# Reshaping a minibinder against a transcriptional regulator

Our target is a transcriptional regulator, or possibly one domain of it.

Target sequence: MEKLTIQEEEVMLYIWSIGDCFVKEIVSKFPDPKPPYTTVASIVNNLKRKGYVAAQRFGNTYQYTPLIKQSEYKRTFMGGVVQNYFANSYKEMVSFFAKEQKISADDLKDIINLIEKGKEK

Starting binder sequence: MSDLSGFSREQIEALARAFARVIAERGPRSQSREDMRRVLRFFYRNGLGERNVEARVDAAVEEIEAEQ

A model of the two together, with the target as the first chain:
């Protein structure tokens, strides 16, 4: 799963909130002043190239459909953090957060379950 | 639904900062600041449902770097 830039993630979050959508609908989700249509279209084309959305022709425009679920993105993101910063060790992660941040072991089990599903292992 | 929906806003903030602190302590200096931003942004957007998060991310990064 290729990493998203800040702008790509923002647009993808809008796409996940809409579902199947057109660039005009994505633009409408931005606060004023809204970005140019062509700027958003360029970002959506990058998301297509990275495999996050598929395009289907509808007349003179395209409808975009999420190919990667938001839940899959979240799991993969957190799996990378554990791999890179906790030596791929949930025991070390649990020990660190339980000791330093006063987060309960039960709360940490929910986070571990999220991360393990994202790793597909 | 968000897999973080069972956590309070305070818990999500604490988790976000905890992960960012680990990155600050353990990450390569050339990448740690950007990785802190990515993790904080992830939790604020995906956990708290916030859309305009960059000022909040910047503030959190500054606080964590000051702790180092």
């Amino acid at each position: 799963m290729e990493k998203l830039t800040i702008q790509e993630e923002e647009v993808m979050l809008y796409i996940w909130s809409i579902g199947d959508c057109f660039v005009k609908e994505i633009v409408s989700k931005f606060p004023d002043p809204k970005p140019p249509y062509t700027t958003v279209a360029s970002i959506v084309n990058n998301l297509k190239r990275k495999g996050y959305v598929a395009a289907q022709r509808f007349g003179n425009t395209y409808q975009y459909t999420p190919l990667i679920k938001q839940s899959e993105y979240k799991r993969t993101f957190m799996g990378g953090v554990v791999q890179n910063y906790f030596a791929n060790s949930y025991k070390e992660m649990v020990s660190f957060f339980a000791k330093e941040q006063k987060i309960s072991a039960d709360d940490l089990k929910d986070i571990i379950n999220l991360i393990e599903k994202g790793k597909e292992k | 639904m968000s897999d973080l929906s069972g956590f309070s806003r305070e818990q999500i903030e604490a988790l976000a900062r905890a992960f960012a602190r680990v990155i600050a302590e353990r990450g390569p200096r050339s990448q740690s600041r950007e990785d802190m931003r990515r993790v904080l942004r992830f939790f604020y957007r995906n956990g708290l449902g916030e859309r305009n998060v960059e000022a909040r991310v910047d503030a959190a990064v500054e606080e964590i770097e000051a702790e180092q």

Every structure and every change in binding we discuss is a computed prediction, not a laboratory measurement.

## 1. N46L

We begin in the binder's second helix with N46L. The asparagine hydrogen bonds to the target's Q70 and rests against its K74.

The swap is predicted to be tolerated, with no real gain, so the starting sequence remains our working design. Leucine touches target L13, Q70, Y73 and K74, and binder R45 gains a hydrogen bond to the backbone of target I6. These additions may simply offset the lost bond to Q70.

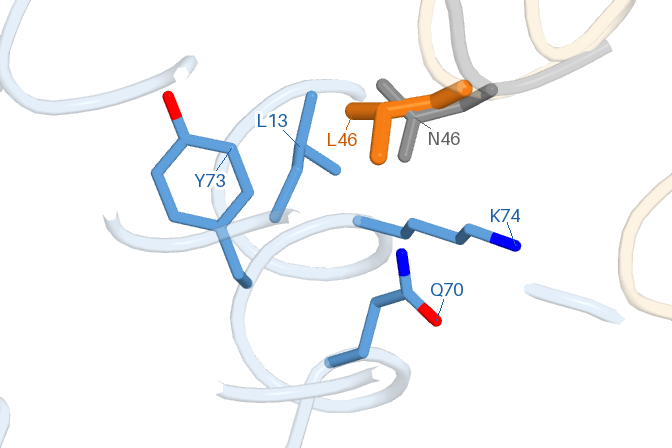
N46L, with the old side chain in gray, the new one in orange, and target L13, Q70, Y73 and K74 in blue. Throughout, dashed lines are the polar contacts of just the one model drawn; the text counts only contacts that most of the models share.

## 2. F7W

Next comes F7W, in the loop before the binder's first helix. The phenylalanine lies against target D107, D110 and I111.

Predicted affinity increases, and this candidate becomes the working design. Tryptophan keeps those neighbors and adds a hydrogen bond to D110. That is a likely source of the gain, since its ring carries an NH donor that phenylalanine lacks. Among other shifts, binder L4 now meets target D110 and binder F42 meets target Y73, while binder L15 leaves target I103.

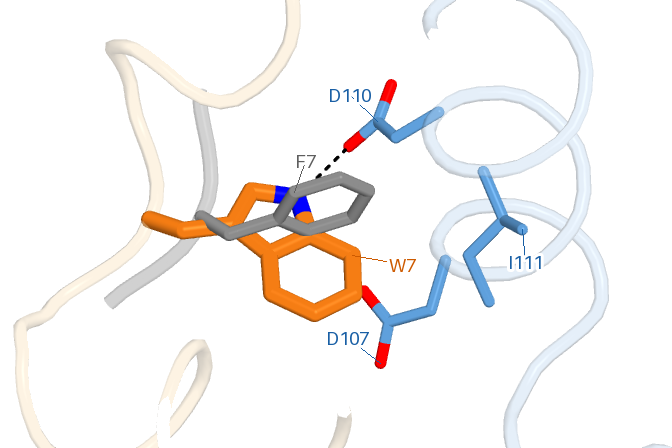
F7W beside target D107, D110 and I111.

## 3. D35R

Now take D35R, in the second helix. The aspartate sits against the target's Y85 and hydrogen bonds to it.

Predicted affinity drops sharply, and we keep the aspartate. The binder can no longer be placed with confidence, so we have no new contacts to read. A carboxylate can accept a hydrogen bond from a tyrosine hydroxyl, and a long, positive arginine presumably cannot fill that role.

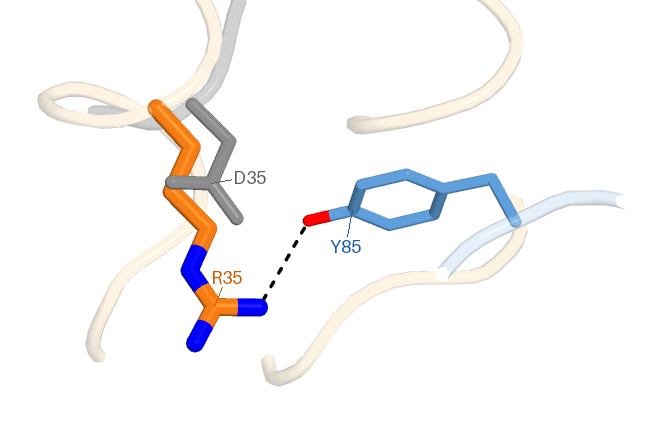
D35R with target Y85.

## 4. I23W

The target's Y85 also touches I23, in the binder's first helix. Our swap here is I23W.

This candidate comes out far behind in the prediction and is set aside. Its bound arrangement is uncertain, but the much larger tryptophan may not fit where isoleucine meets the tyrosine.

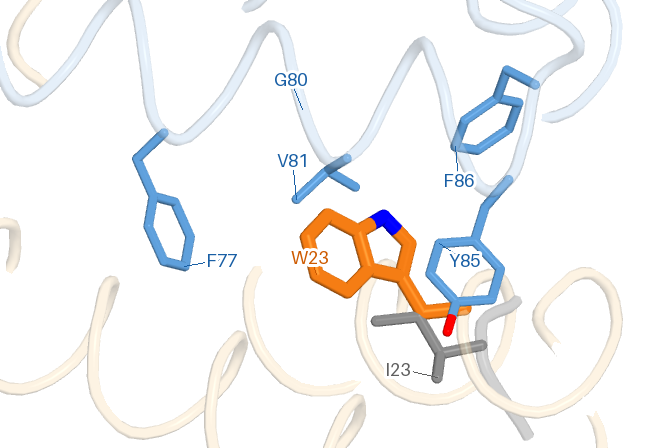
I23W laid onto the earlier design's pose, with target F77, G80, V81, Y85 and F86.

## 5. E54L

We move to the third helix for E54L. This glutamate only grazes the target's I6.

The swap is predicted to be severely damaging, so glutamate stays. No reliable complex emerges, and such a faint contact does not explain the loss. Perhaps the charge helps the binder maintain its own fold.

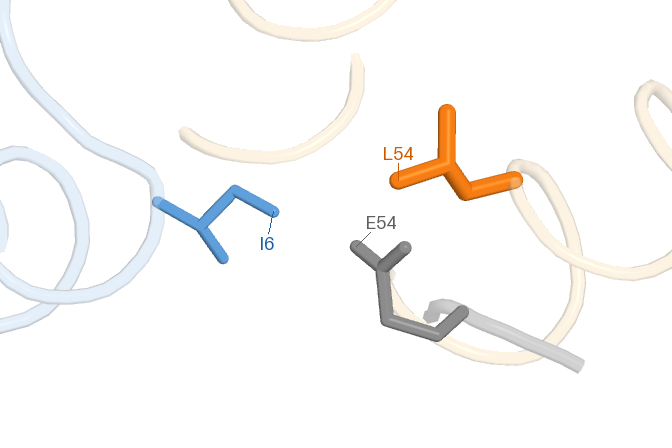
E54L overlaid on the earlier design's pose, with target I6.

## 6. N46R

Let us return to the second-helix asparagine that bonds to target Q70 and leans on target K74, this time with N46R.

Arginine is predicted to weaken binding greatly, and we discard it. The binder's placement becomes unclear. Since leucine is tolerated here, losing the asparagine's hydrogen bond is unlikely to be the whole story. Extra length, or a positive charge beside the target's K74, is more plausible.

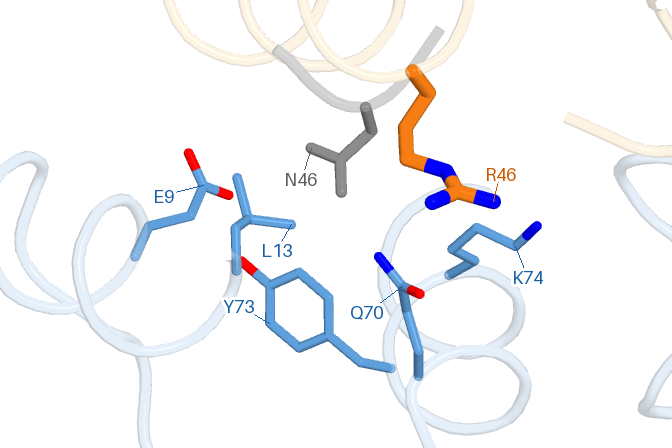
N46R among target E9, L13, Q70, Y73 and K74.

## 7. D35M

With D35M, a flexible, uncharged side chain replaces the second-helix aspartate that bonds to target Y85.

Predicted affinity is lower, and the working design stands. There is no dependable structure to inspect, but both replacements at this position remove the carboxylate and both fall behind. That suggests its hydrogen bond matters, with arginine's reversed charge or bulk perhaps costing extra.

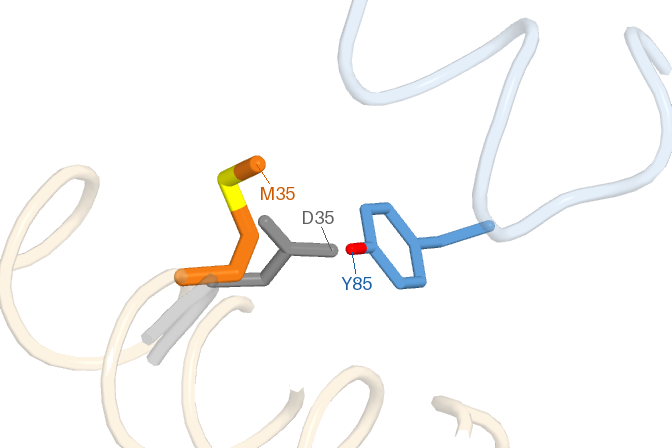
D35M next to target Y85.

## 8. R51D

R51D reverses a charge in the loop after the second helix, where the arginine rests on the target's Y14.

The candidate comes out behind in the prediction, so we retain arginine. How it would dock is unresolved. Aspartate may be too short to reach the tyrosine, and its charge may be unwelcome near the target's E10.

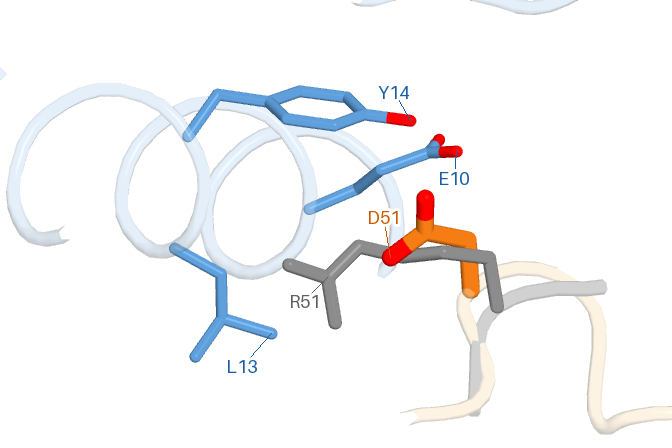
R51D placed on the earlier design's pose, with target E10, L13 and Y14.

## 9. V22F

In the first helix, binder V22 lies against the rings of target F86 and F96. What happens with V22F?

Predicted affinity decreases, and the swap is not kept. The prediction offers no trustworthy placement. Although phenylalanine suits aromatic neighbors chemically, the helix may sit too close to them to admit another ring.

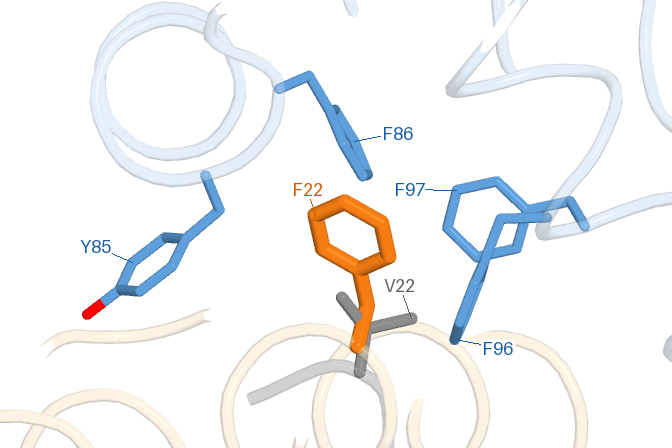
V22F with target Y85, F86, F96 and F97.

## 10. F42W

Binder F42, in the second helix, nestles among target Y73, K74, F77 and M78. Our next candidate carries F42W.

Predicted affinity is much lower, so phenylalanine remains. Without a credible complex we can only infer the cause: this largely nonpolar pocket probably fits a single ring closely, leaving little room for tryptophan's fused pair.

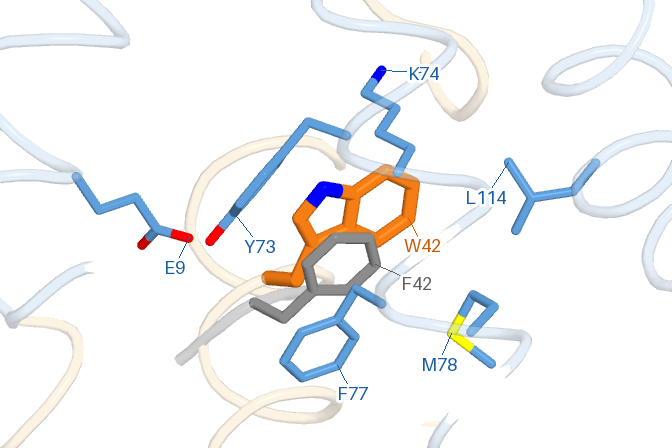
F42W laid onto the earlier design's pose, with target E9, Y73, K74, F77, M78 and L114.

## 11. F42Y

F42Y adds a hydroxyl to that same binder ring, amid target Y73, K74, F77 and M78.

This is predicted to be highly damaging, and we leave it behind. Again the docking is uncertain. The hydroxyl may be crowded, or buried without a hydrogen-bond partner. Together, the two swaps suggest a pocket with little tolerance for additions to the ring.

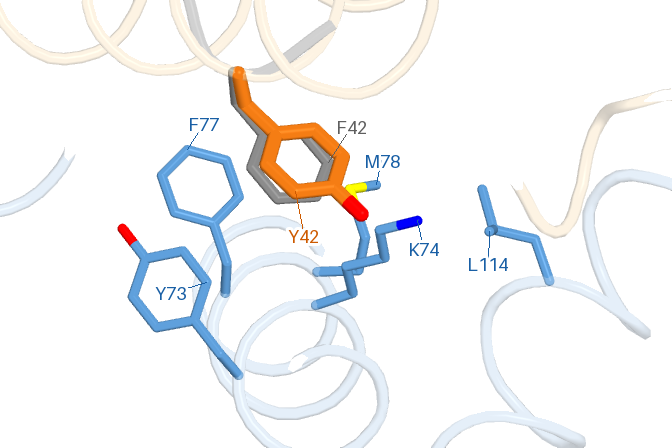
F42Y overlaid on the earlier design's pose, with target Y73, K74, F77, M78 and L114.

## 12. R26V

Now consider R26V, in the first helix. The arginine lies along target Y85, hydrogen bonds to its backbone and forms a salt bridge with target E92.

Predicted affinity falls steeply, and arginine keeps its place. We get no reliable view of the new contacts, but a short, nonpolar valine side chain can supply neither polar interaction, which probably accounts for the loss.

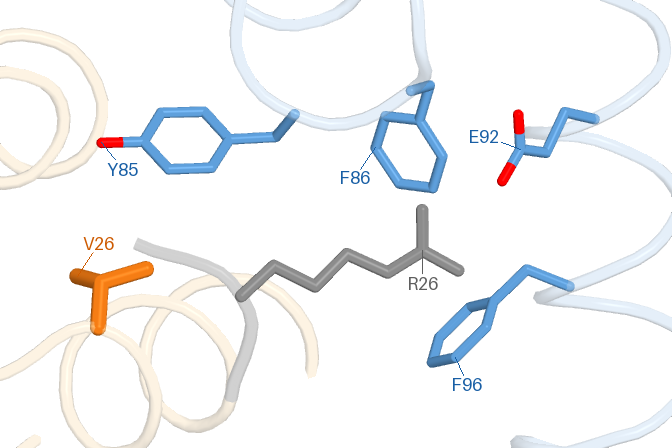
R26V placed on the earlier design's pose, with target Y85, F86, E92 and F96.

## 13. V22A

V22A trims the first-helix valine that touches target F86 and F96 down to a methyl group.

The swap is predicted to be advantageous, and it joins F7W in the working design. Alanine retains both neighbors and also reaches target F97. Binder A18, E25 and R26 gain contacts with target I103, F96 and F86 respectively, although binder L4 leaves target D110. A smaller side chain seems to let the helix settle closer, which also fits the setback with phenylalanine.

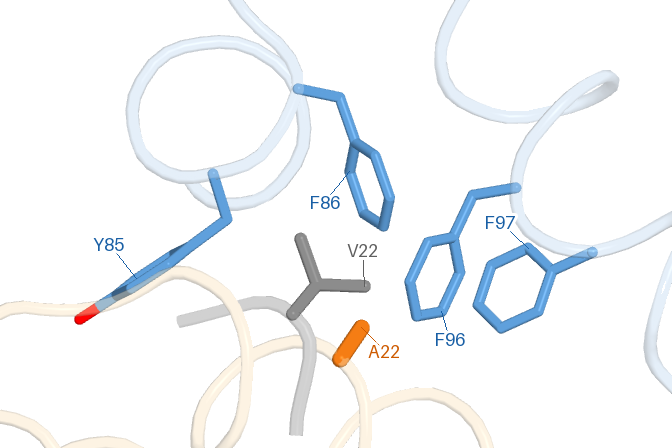
V22A beside target Y85, F86, F96 and F97.

## 14. G47I

Toward the end of the second helix, binder G47 makes no consistent contact with the target. Here we try G47I.

This is predicted to strengthen binding greatly, and we carry it forward. Isoleucine rests against target K74, binder F43 reaches target L114, and binder L4 regains target D110. Binder A18 and R26 give up contacts with target I103 and F96 respectively. The new side chain probably fills empty space beside the lysine's hydrocarbon stem, and replacing flexible glycine may also steady the helix.

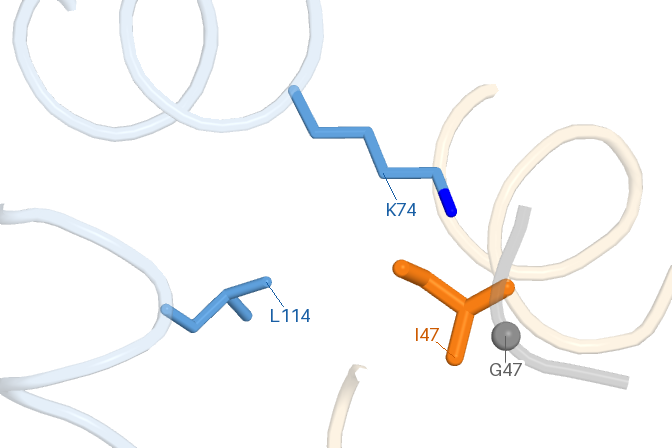
G47I with target K74 and L114.

## 15. G27A

Another binder glycine, in the loop after the first helix, just brushes target Y85. The swap is G27A.

Predicted affinity is essentially unchanged, so we keep glycine. Alanine does lie against Y85, but binder F43 loses touch with target L114. One small gain may cancel one small loss.

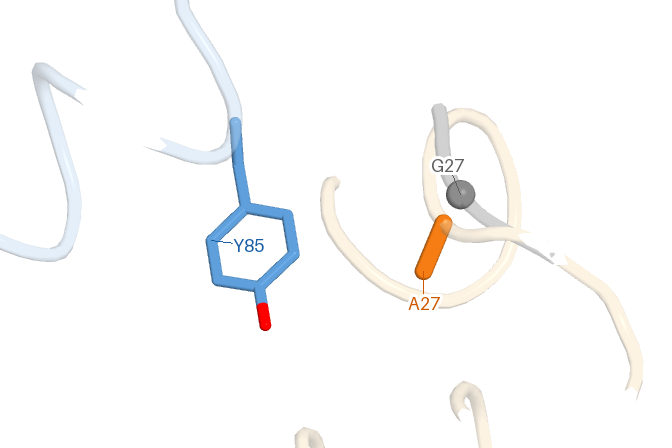
G27A near target Y85.

## 16. Q11R

Early in the first helix, binder Q11 has only a glancing contact with target D107. Q11R puts a positive charge there.

The candidate comes out level in the prediction and is not adopted. Arginine forms a salt bridge with D107 and binder L4 meets target L114, while binder R26 stops lying against target Y85. The bridge may add little because water competes for both charges.

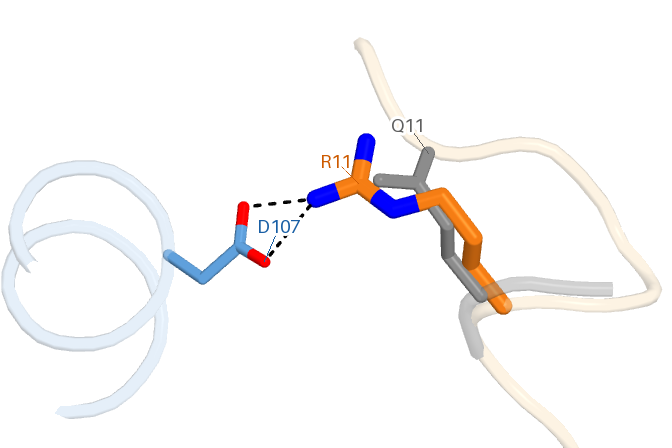
Q11R with target D107.

## 17. V39I

V39I adds a carbon to the second-helix valine that sits against target F77.

The swap is predicted to be tolerated without clear benefit, and valine stays. Isoleucine touches target M78 and V81 as well as F77. There appears to be room for it, but the wider contact does not translate into higher predicted affinity.

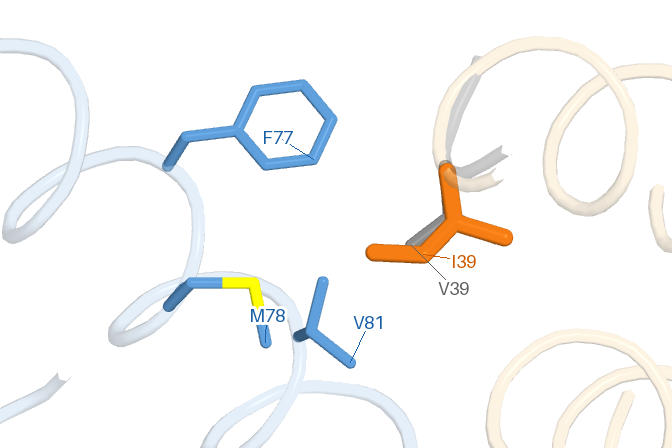
V39I among target F77, M78 and V81.

## What this target wants from a binder

The best design overall carries F7W, V22A and G47I. It comes out far ahead of the start in the prediction, and its complex is modelled with confidence.

Final binder sequence: MSDLSGWSREQIEALARAFARAIAERGPRSQSREDMRRVLRFFYRNILGERNVEARVDAAVEEIEAEQ

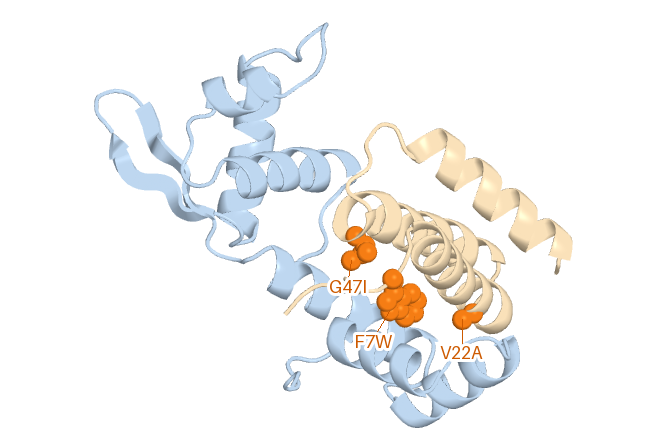
The whole final complex, with the target in pale blue, the binder in pale orange, and the side chains from F7W, V22A and G47I as orange spheres.

The predictions favor a closely fitted nonpolar core. Binder F42 should stay phenylalanine in the pocket formed by target Y73, K74, F77 and M78. Binder F19 lies in the neighboring patch around target V81, F86, M93 and F97, though no swap tests it. On the binder, position 22 does best with a small alanine against target F86 and F96, position 47 with isoleucine against target K74, and position 7 with a tryptophan that hydrogen bonds to target D110.

Around the target's Y85, the predictions favor keeping binder I23 for packing, D35 for its hydrogen bond, and R26 for its bond to the backbone and its salt bridge to target E92. They also favor retaining binder R51 and E54, modest as their contacts look.

They argue against bulky rings at binder positions 22 and 23, an enlarged ring at 42, and arginine at 35 or 46. Added contacts alone, as at binder positions 11, 27, 39 and 46, need not raise predicted affinity. What seems to count is matching each side chain to the space available while preserving the polar anchors around the target's Y85.